Substitutions in a minibinder directed at ribosomal protein uS15

The site on small ribosomal subunit protein uS15, an RNA-binding component of the ribosome, posed a problem of mixed chemistry. Its helices exposed aliphatic side chains among lysines, arginines and small hydroxyl groups, while the neighbouring loops added more basic residues and a glycine-rich tail. A binder had to cover nonpolar surface while accommodating charged groups that are costly to remove from water.

Target sequence: MSLDAAVKKQIITEFGTKEGDTGSPEVQVALLSRRISDLTEHLKTHKHDHHSRRGLLILVGQRRRLLQYLAKKDIQRFRALVERLGIRRGAAGAR

Starting binder sequence: QLSDSERSREAVEDALVMAEAMWEISGASREEIMSVVESVADDNGLSEELREYIREYVRRLFAQ

Modelled complex:
């Protein structure tokens, strides 16, 4: 499930580390989190959509790898991002 | 290339990852998550034993 351009721009503005930031881990994780949320919503009513299931698993893996990368690179940025996204349990962030 | 046992294990793992993502990220209800994982189980012909394992996992997510 792709993101609407206005939503993508809003997320980039909200999570960017500087003006025009489209590639930082924070922006990428935020975009992935919204795509995952949209995709899980889609699957509630399209339960047998095998392509969407596969897409969901790929996005979850990508988000996890970026969070792990950020945690290794800069623990303070990692903690700030987890708080901003509302991820309160370490199980989600540590994975 | 995968055996039936390996395909079943992979399908179970996929269901658990999906259930956890739906619970954590999108805040889906237990019923919504159950419906999706049951569809995964149906599509992969999972045994009743494996279906019950998946159901118990989903219930545990909401027991916390």

All structures and binding outcomes described here were predicted from models of the target–binder complex, not measured. In the starting model, helix 1 of the 64-residue binder lay against target residues including Ile36, Thr40, Leu56, Leu57 and Val60. Helix 2 faced the target's Lys44, Lys47, His48, His50 and Arg53. Every substitution was in the binder, and each mutant was built from and compared with the working design, the best sequence up to that point.

1. Trp23→Tyr, in helix 1, gave a predicted gain. The tryptophan had only grazed Arg89 in the target's tail, whereas the tyrosine rested against target Arg88 and formed a backbone hydrogen bond with it. Nearby, binder Ile25 exchanged its contact with target Ser37 for one with Ser33. The smaller ring may have let the tail settle more closely against the helix. Tyr23 entered the working design.

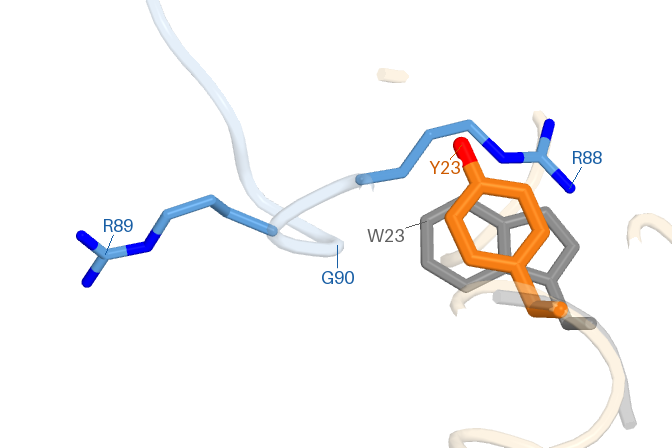
Trp23→Tyr beside target Arg88, Arg89 and Gly90, with the old side chain in gray, the new one in orange and target residues in blue. Each close-up shows one of several predicted models, with close polar atoms joined by dashes; some don't hold up in repeat predictions, and the text doesn't count them.

2. Glu20→Gln in helix 1, combined with Gly27→Glu in the following loop, greatly reduced predicted binding. In the working design, Glu20 had only brushed target Arg89 and Gly90, as Gly27 had Arg88, and neither replacement made a steady contact. Binder Ile25 also lost its packing against target Ser33, and binder Asp43 against target His48. Removing a charge near the basic tail or restricting a flexible glycine could have been responsible, but the modest contact changes did not explain so large a loss.

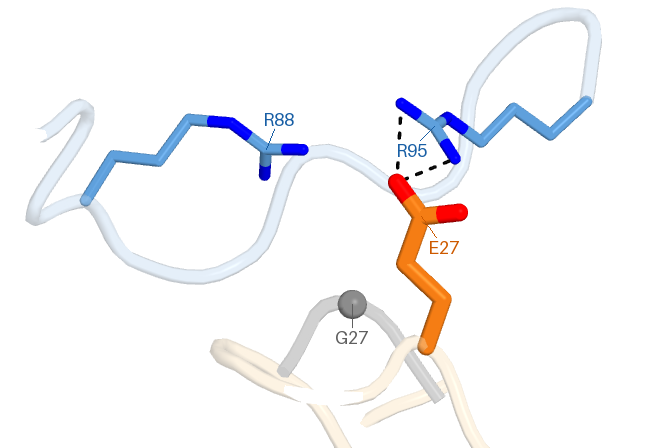
Gly27→Glu with target Arg88 and Arg95.

3. The mutant carrying Ala28→Ser in the loop after helix 1 and Glu56→Asp in helix 3 outperformed the working design in silico. Ala28 had made marginal contact with target Lys44 and Arg88. The serine hydrogen-bonded to Lys44, and binder Met22 now packed against the same lysine. Position 56 had no steady target contact before or after. A hydroxyl placed beside a lysine amine offered a plausible explanation, although the substitutions were not tested separately. Both were carried forward.

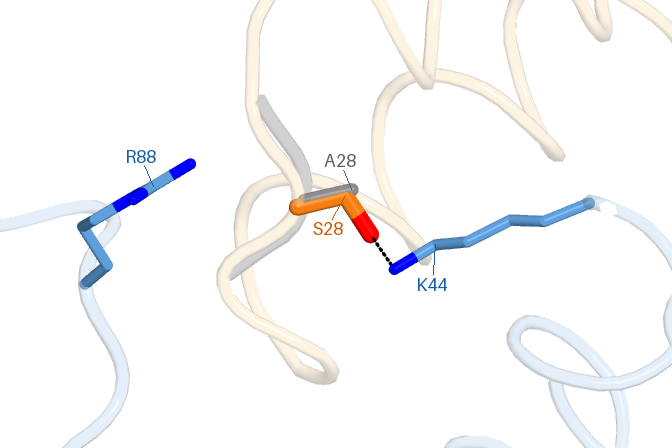
Ala28→Ser with target Lys44 and Arg88.

4. Asp14→Gln and Ala21→Ile, both in helix 1, together produced a large predicted loss. Asp14 had lain against target Leu57, and Ala21 had just reached target Ile36 and Val60. The mutant could not be placed reliably on the target, so its contacts were unknown. A branched isoleucine may have crowded a space suited to a methyl group, though losing a negative charge near a basic surface could also have mattered.

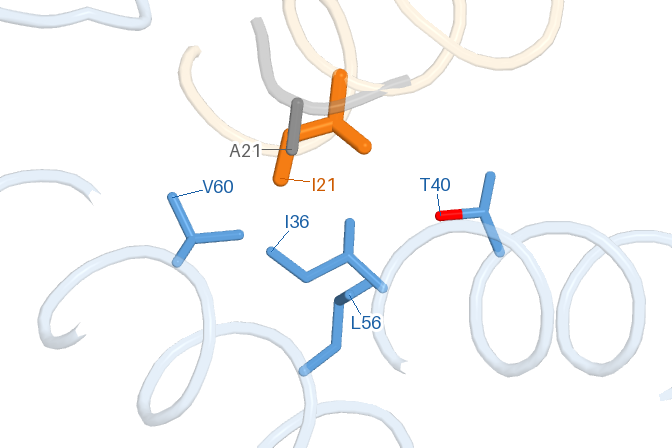
Ala21→Ile with target Ile36, Thr40, Leu56 and Val60.

5. Pairing Met18→Tyr in helix 1 with Ser39→Trp in helix 2 was expected to hurt binding severely. Met18 had fitted against target Arg53 and Leu56, and Ser39 against target Lys47. No dependable arrangement of the complex emerged for the mutant. Two rigid aromatic rings probably demanded more room than a flexible methionine and a small serine had occupied, but the share of each remained unresolved.

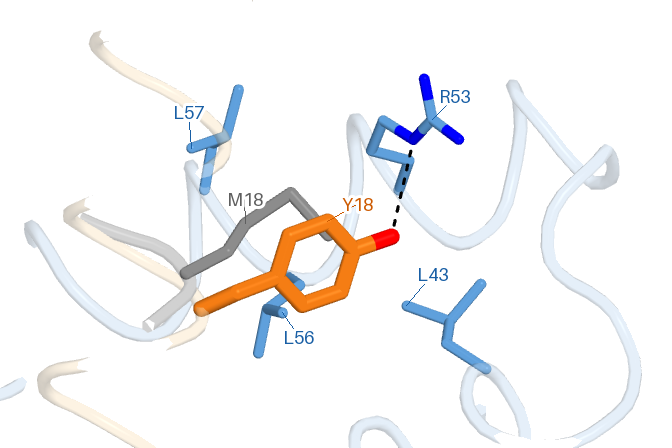
Met18→Tyr with target Leu43, Arg53, Leu56 and Leu57.

6. With Ser39→Gln alone, in helix 2, the binder underperformed in silico. The glutamine kept the contact with target Lys47 and extended to His48, and binder Met18 gained target Leu57. However, binder Asp43, one turn along helix 2, lost both its hydrogen bond and its packing with His48. The longer side chain appeared to compete with its neighbour for the histidine, displacing an interaction worth more than the one it added.

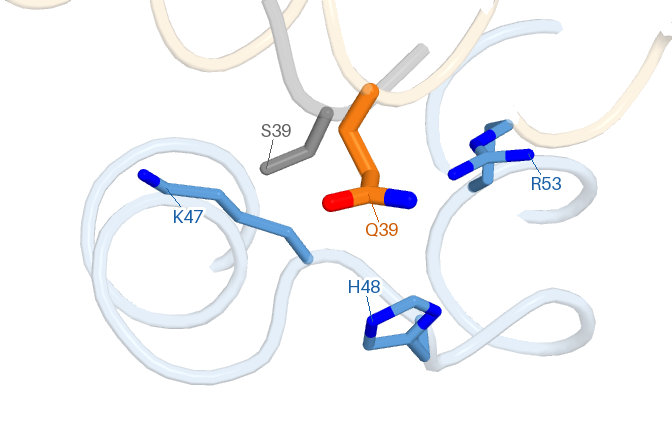
Ser39→Gln with target Lys47, His48 and Arg53.

7. Glu24→Met, in helix 1, left predicted binding essentially unchanged. The glutamate had touched target Ile87 and shared a main-chain hydrogen bond with Arg88. Methionine lacked that bond but lay against target Ile87 and Arg89. Elsewhere, binder Met18 and Ser35 gained packing with target Leu57 and Lys47, respectively, and binder Ile25 gained a backbone hydrogen bond with target Ser37. These additions may merely have offset the lost bond and charge. The working design kept Glu24.

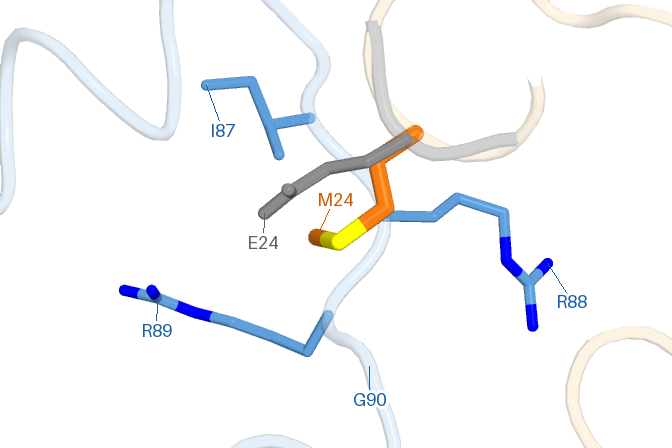
Glu24→Met with target Ile87, Arg88, Arg89 and Gly90.

8. The helix 1 substitutions Asp14→Phe and Tyr23→Glu sharply reduced predicted binding. Whereas Asp14 had contacted only target Leu57, phenylalanine also reached Leu43, Arg53 and Leu56. Glu23 formed a salt bridge with target Arg88 in place of the tyrosine's packing and backbone hydrogen bond. The binder shifted as well: its Val17 gained target Leu56, its Met18 left target Arg53 for Thr40 and Leu43, and its Ser26 lost the hydrogen bond to Thr40. Both new side chains found chemically reasonable partners, but apparently at the expense of the overall fit.

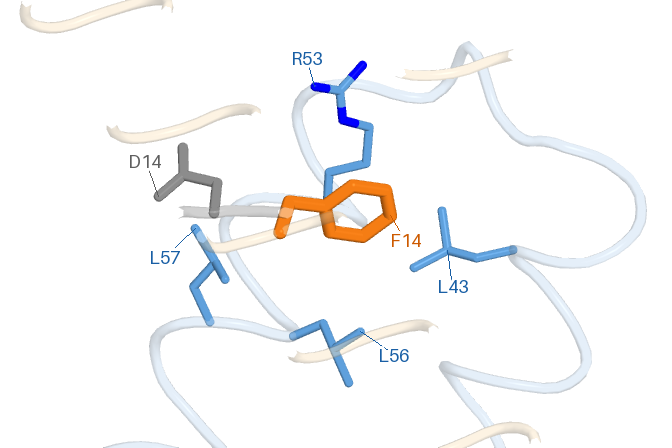
Asp14→Phe with target Leu43, Arg53, Leu56 and Leu57.

9. For Tyr23→Phe in helix 1 with Asp43→Thr in helix 2, the result was a large predicted loss. Tyr23 had engaged target Arg88, while Asp43 had packed against and hydrogen-bonded to target His48 and formed a salt bridge with Arg53. The mutant's position on the target was too uncertain to assign contacts. Neutral threonine could not have preserved the salt bridge, which suggested one cause, but removal of the tyrosine hydroxyl could not be excluded as another.

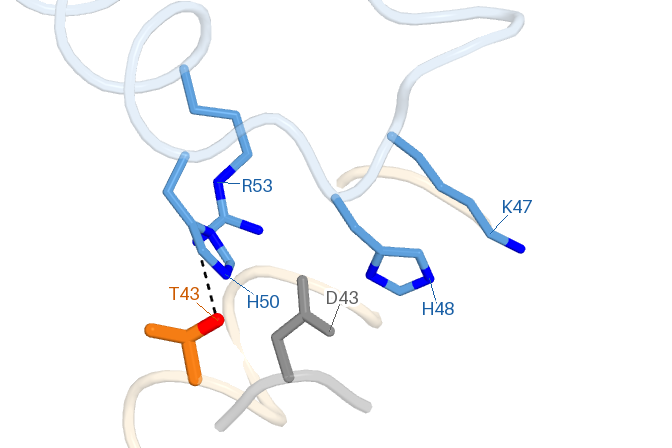
Asp43→Thr with target Lys47, His48, His50 and Arg53.

10. Met18→Ile, in helix 1, performed about as well as the working design in silico. Isoleucine retained the methionine's contacts with target Arg53 and Leu56 and added Leu57. This patch of leucines and the hydrocarbon stem of an arginine seemed to accept either aliphatic residue, the two being similar in volume. The substitution was not adopted from this mutant.

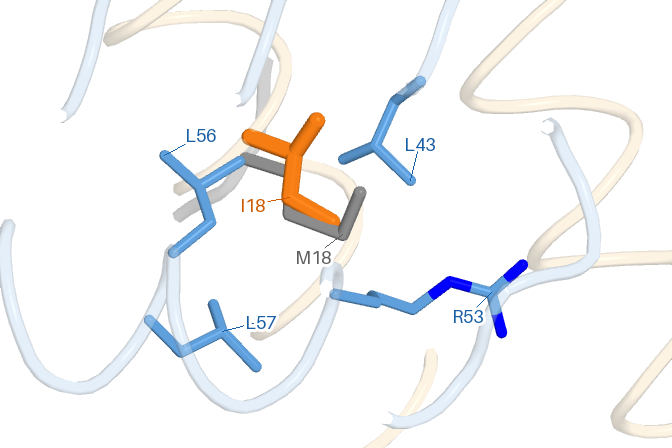
Met18→Ile with target Leu43, Arg53, Leu56 and Leu57.

11. When Val17→Thr accompanied Met18→Ile in helix 1, predicted binding improved. Threonine, close to valine in shape, preserved the packing against target Leu57 and Val60 and added a hydrogen bond to target Arg95. Ile18 again added Leu57 to its contacts. The tail was also engaged more widely, as binder Leu16 packed against Arg95, binder Glu20 formed a salt bridge with it, and binder Tyr23 reached target Gly90. Because Ile18 alone had been neutral, the gain pointed to Thr17, at least alongside isoleucine. Both substitutions joined the working design.

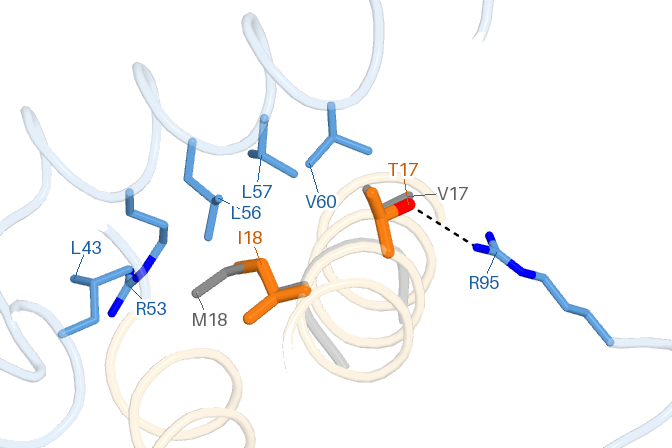
Val17→Thr and Met18→Ile with target Leu43, Arg53, Leu56, Leu57, Val60 and Arg95.

12. Ser26→Leu, at the end of helix 1, was expected to hurt binding greatly. The serine had hydrogen-bonded to target Thr40, and with leucine the model found no convincing way to seat the binder. As this was the only substitution, the loss belonged to position 26. Leucine removed the hydroxyl and probably also forced too much bulk against the target helix.

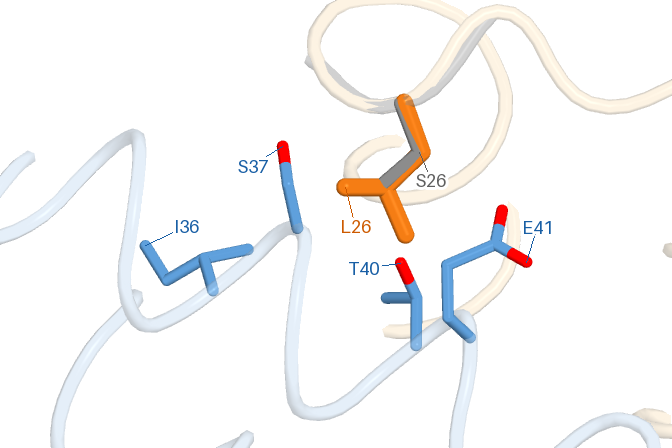
Ser26→Leu, overlaid on the earlier design's pose, with target Ile36, Ser37, Thr40 and Glu41.

13. A mutant with Leu16→Ala in helix 1 and Asp43→Asn in helix 2 underperformed by a wide margin in silico. Alanine gave up the leucine's contact with target Arg95. Asn43 still lay against target His50 and now hydrogen-bonded to it, but lacked the aspartate's bond to His48 and salt bridge with Arg53. Binder Tyr23 also lost its backbone bond with target Arg88 and its contact with Gly90, and binder Ile25 left target Ser33. Weakening two separate regions at once may have accounted for the size of the loss.

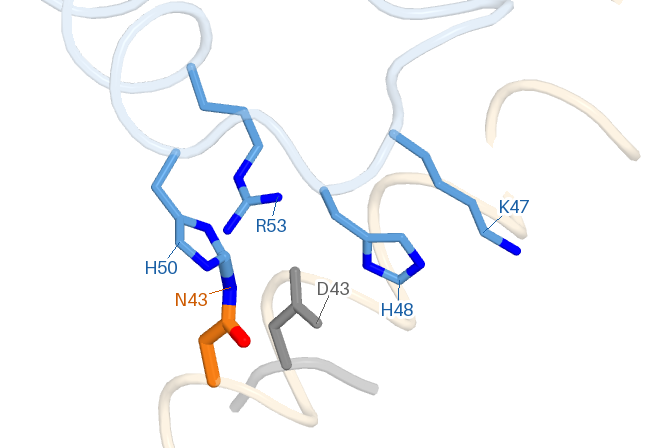
Asp43→Asn with target Lys47, His48, His50 and Arg53.

14. Tyr23→Asn together with Ser26→Leu, both in helix 1, brought a steep predicted loss. Tyr23 had lain against target Arg88 and Gly90, and Ser26 had bonded to target Thr40. The mutant yielded no trustworthy model of the complex. Since Leu26 alone had behaved similarly, this result revealed little about asparagine at position 23.

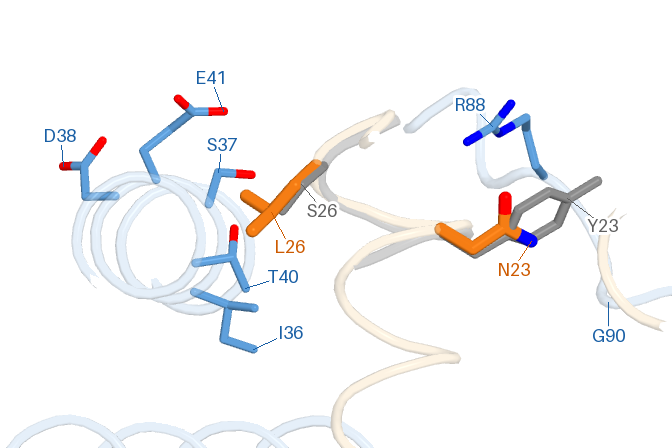
Tyr23→Asn and Ser26→Leu, overlaid on the earlier design's pose, with target residues including Ser37, Thr40, Arg88 and Gly90.

15. With Tyr23→Asp in helix 1 and Val36→Glu in helix 2, predicted binding was much reduced. Tyr23 had supported the target's tail, whereas Val36 had only skirted target Leu43, Lys44 and Lys47. New contacts could not be assigned because the binder's placement was uncertain. Loss of the ring or partial burial of a carboxylate at position 36 might have been the cause. Adding negative charge was evidently not enough, even against a basic target.

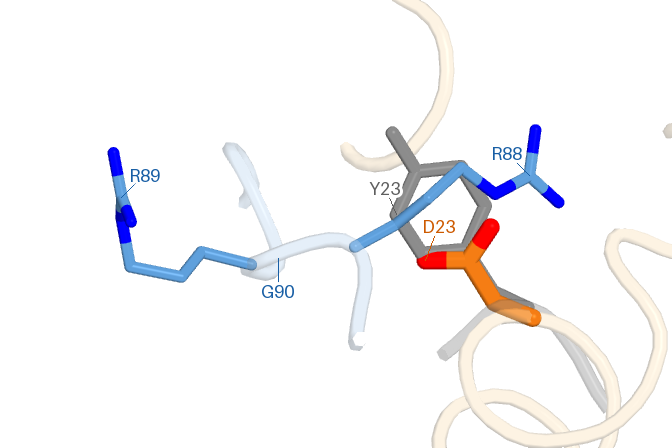
Tyr23→Asp, overlaid on the earlier design's pose, with target Arg88, Arg89 and Gly90.

16. The helix 2 pair Ser39→Asn and Asp43→Lys gave a predicted loss. Asn39 stayed against target Lys47 but traded the serine's hydrogen bond to that residue's backbone for one to His48. Lys43 kept only the packing against target His50, losing the bond to His48 and the salt bridge with Arg53. A positive charge near an arginine was probably unfavourable. The loss was nevertheless milder than in mutants 9 and 13, which suggested that the accompanying substitutions also mattered.

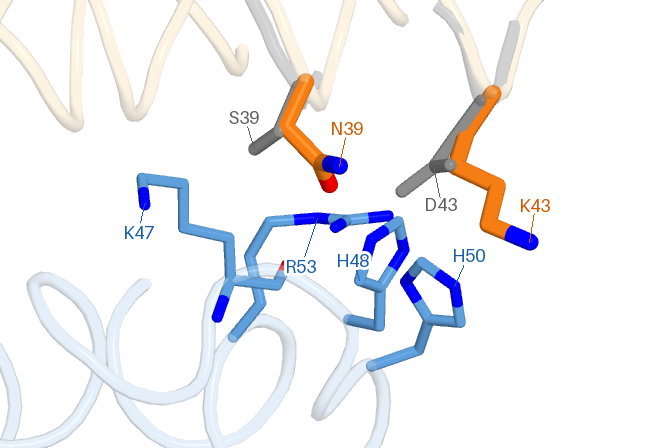
Ser39→Asn and Asp43→Lys with target Lys47, His48, His50 and Arg53.

17. Glu20→Trp in helix 1 plus Ser39→Gln in helix 2 was neutral in silico. Tryptophan replaced the salt bridge to target Arg95 with packing against Ala94 and Arg95. Gln39 lost the bond to the backbone of target Lys47 but touched Lys47 and His48 and hydrogen-bonded to the histidine, while binder Asp43 lost its own bond to it, as in mutant 6. Binder Val36 gained Lys47, and binder Tyr23 lost its bond with target Arg88 and its contact with Gly90. Gains and losses seemed to cancel, and neither substitution was kept.

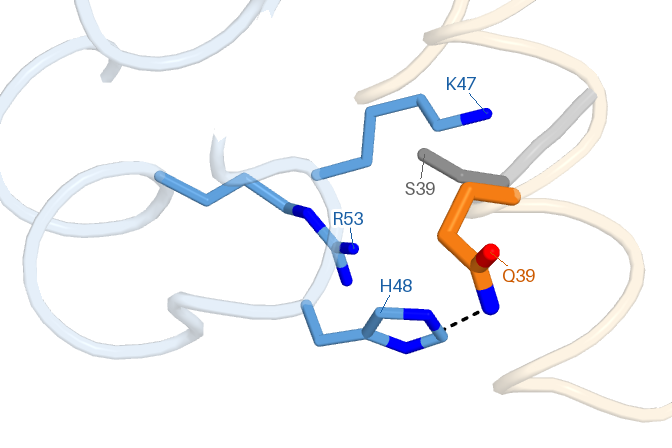
Ser39→Gln with target Lys47, His48 and Arg53.

18. Ser26→Thr in helix 1 and Gln64→Val at the binder's C-terminus made no appreciable difference to predicted binding. Threonine maintained the hydrogen bond to target Thr40 and also packed against it. Val64 reached target Ala91, where glutamine had made no lasting contact, and binder Glu13 gained a salt bridge with target Arg95. Position 26 thus appeared to tolerate an extra methyl group when the hydroxyl remained. The working design was left as it was.

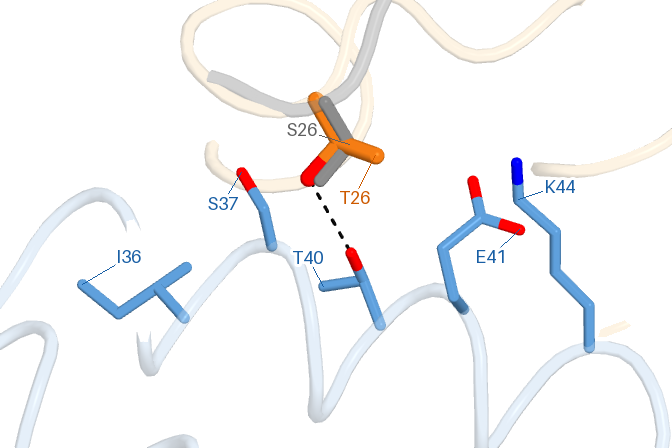
Ser26→Thr with target Ile36, Ser37, Thr40, Glu41 and Lys44.

The best design overall was mutant 11, which carried Val17→Thr, Met18→Ile, Trp23→Tyr, Ala28→Ser and Glu56→Asp. It far outperformed the starting binder in silico, and its interface was modelled with confidence.

Final binder sequence: QLSDSERSREAVEDALTIAEAMYEISGSSREEIMSVVESVADDNGLSEELREYIRDYVRRLFAQ

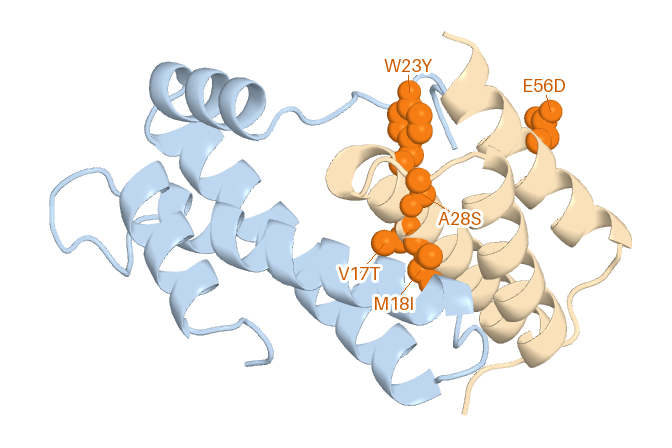
The whole final complex, with the target in pale blue, the binder in pale orange and the side chains that differ from the start as orange spheres.

Taken together, the predictions favoured a binder with moderately sized nonpolar side chains at the centre of the interface and well-placed polar groups around them. On helix 1, isoleucine or methionine at position 18 suited the patch around target Leu56, while Met22 covered target Thr40 and Lys44, and Ile25 met target Ser33, Ile36 and Arg63. Small hydroxyl residues featured throughout the favoured interface: threonine at 17 for target Arg95, serine or threonine at 26 for Thr40, serine at 28 for Lys44 and serine at 39 for Lys47.

Along the target's tail, the models preferred tyrosine at binder position 23 beside Arg88, supported by binder Glu24. Binder Leu16 and Glu20 flanked target Arg95, and Tyr53, Tyr57, Arg60 and Leu61 of binder helix 3, which were never varied, also met the tail. On helix 2, the predictions favoured aspartate at 43 for target His48 and Arg53, although it was only ever replaced in double mutants, and the untested Glu32 paired with target Lys44. They argued against leucine at 26 and against longer side chains at 39 that competed for His48. Less directly, the double mutants warned against aromatic rings at 14 and 18, added bulk at 21 and acids at 23, 27 and 36. Extra contacts or complementary charge did not by themselves improve predicted binding, and the gains came when a new hydrogen bond was added to a largely undisturbed fit.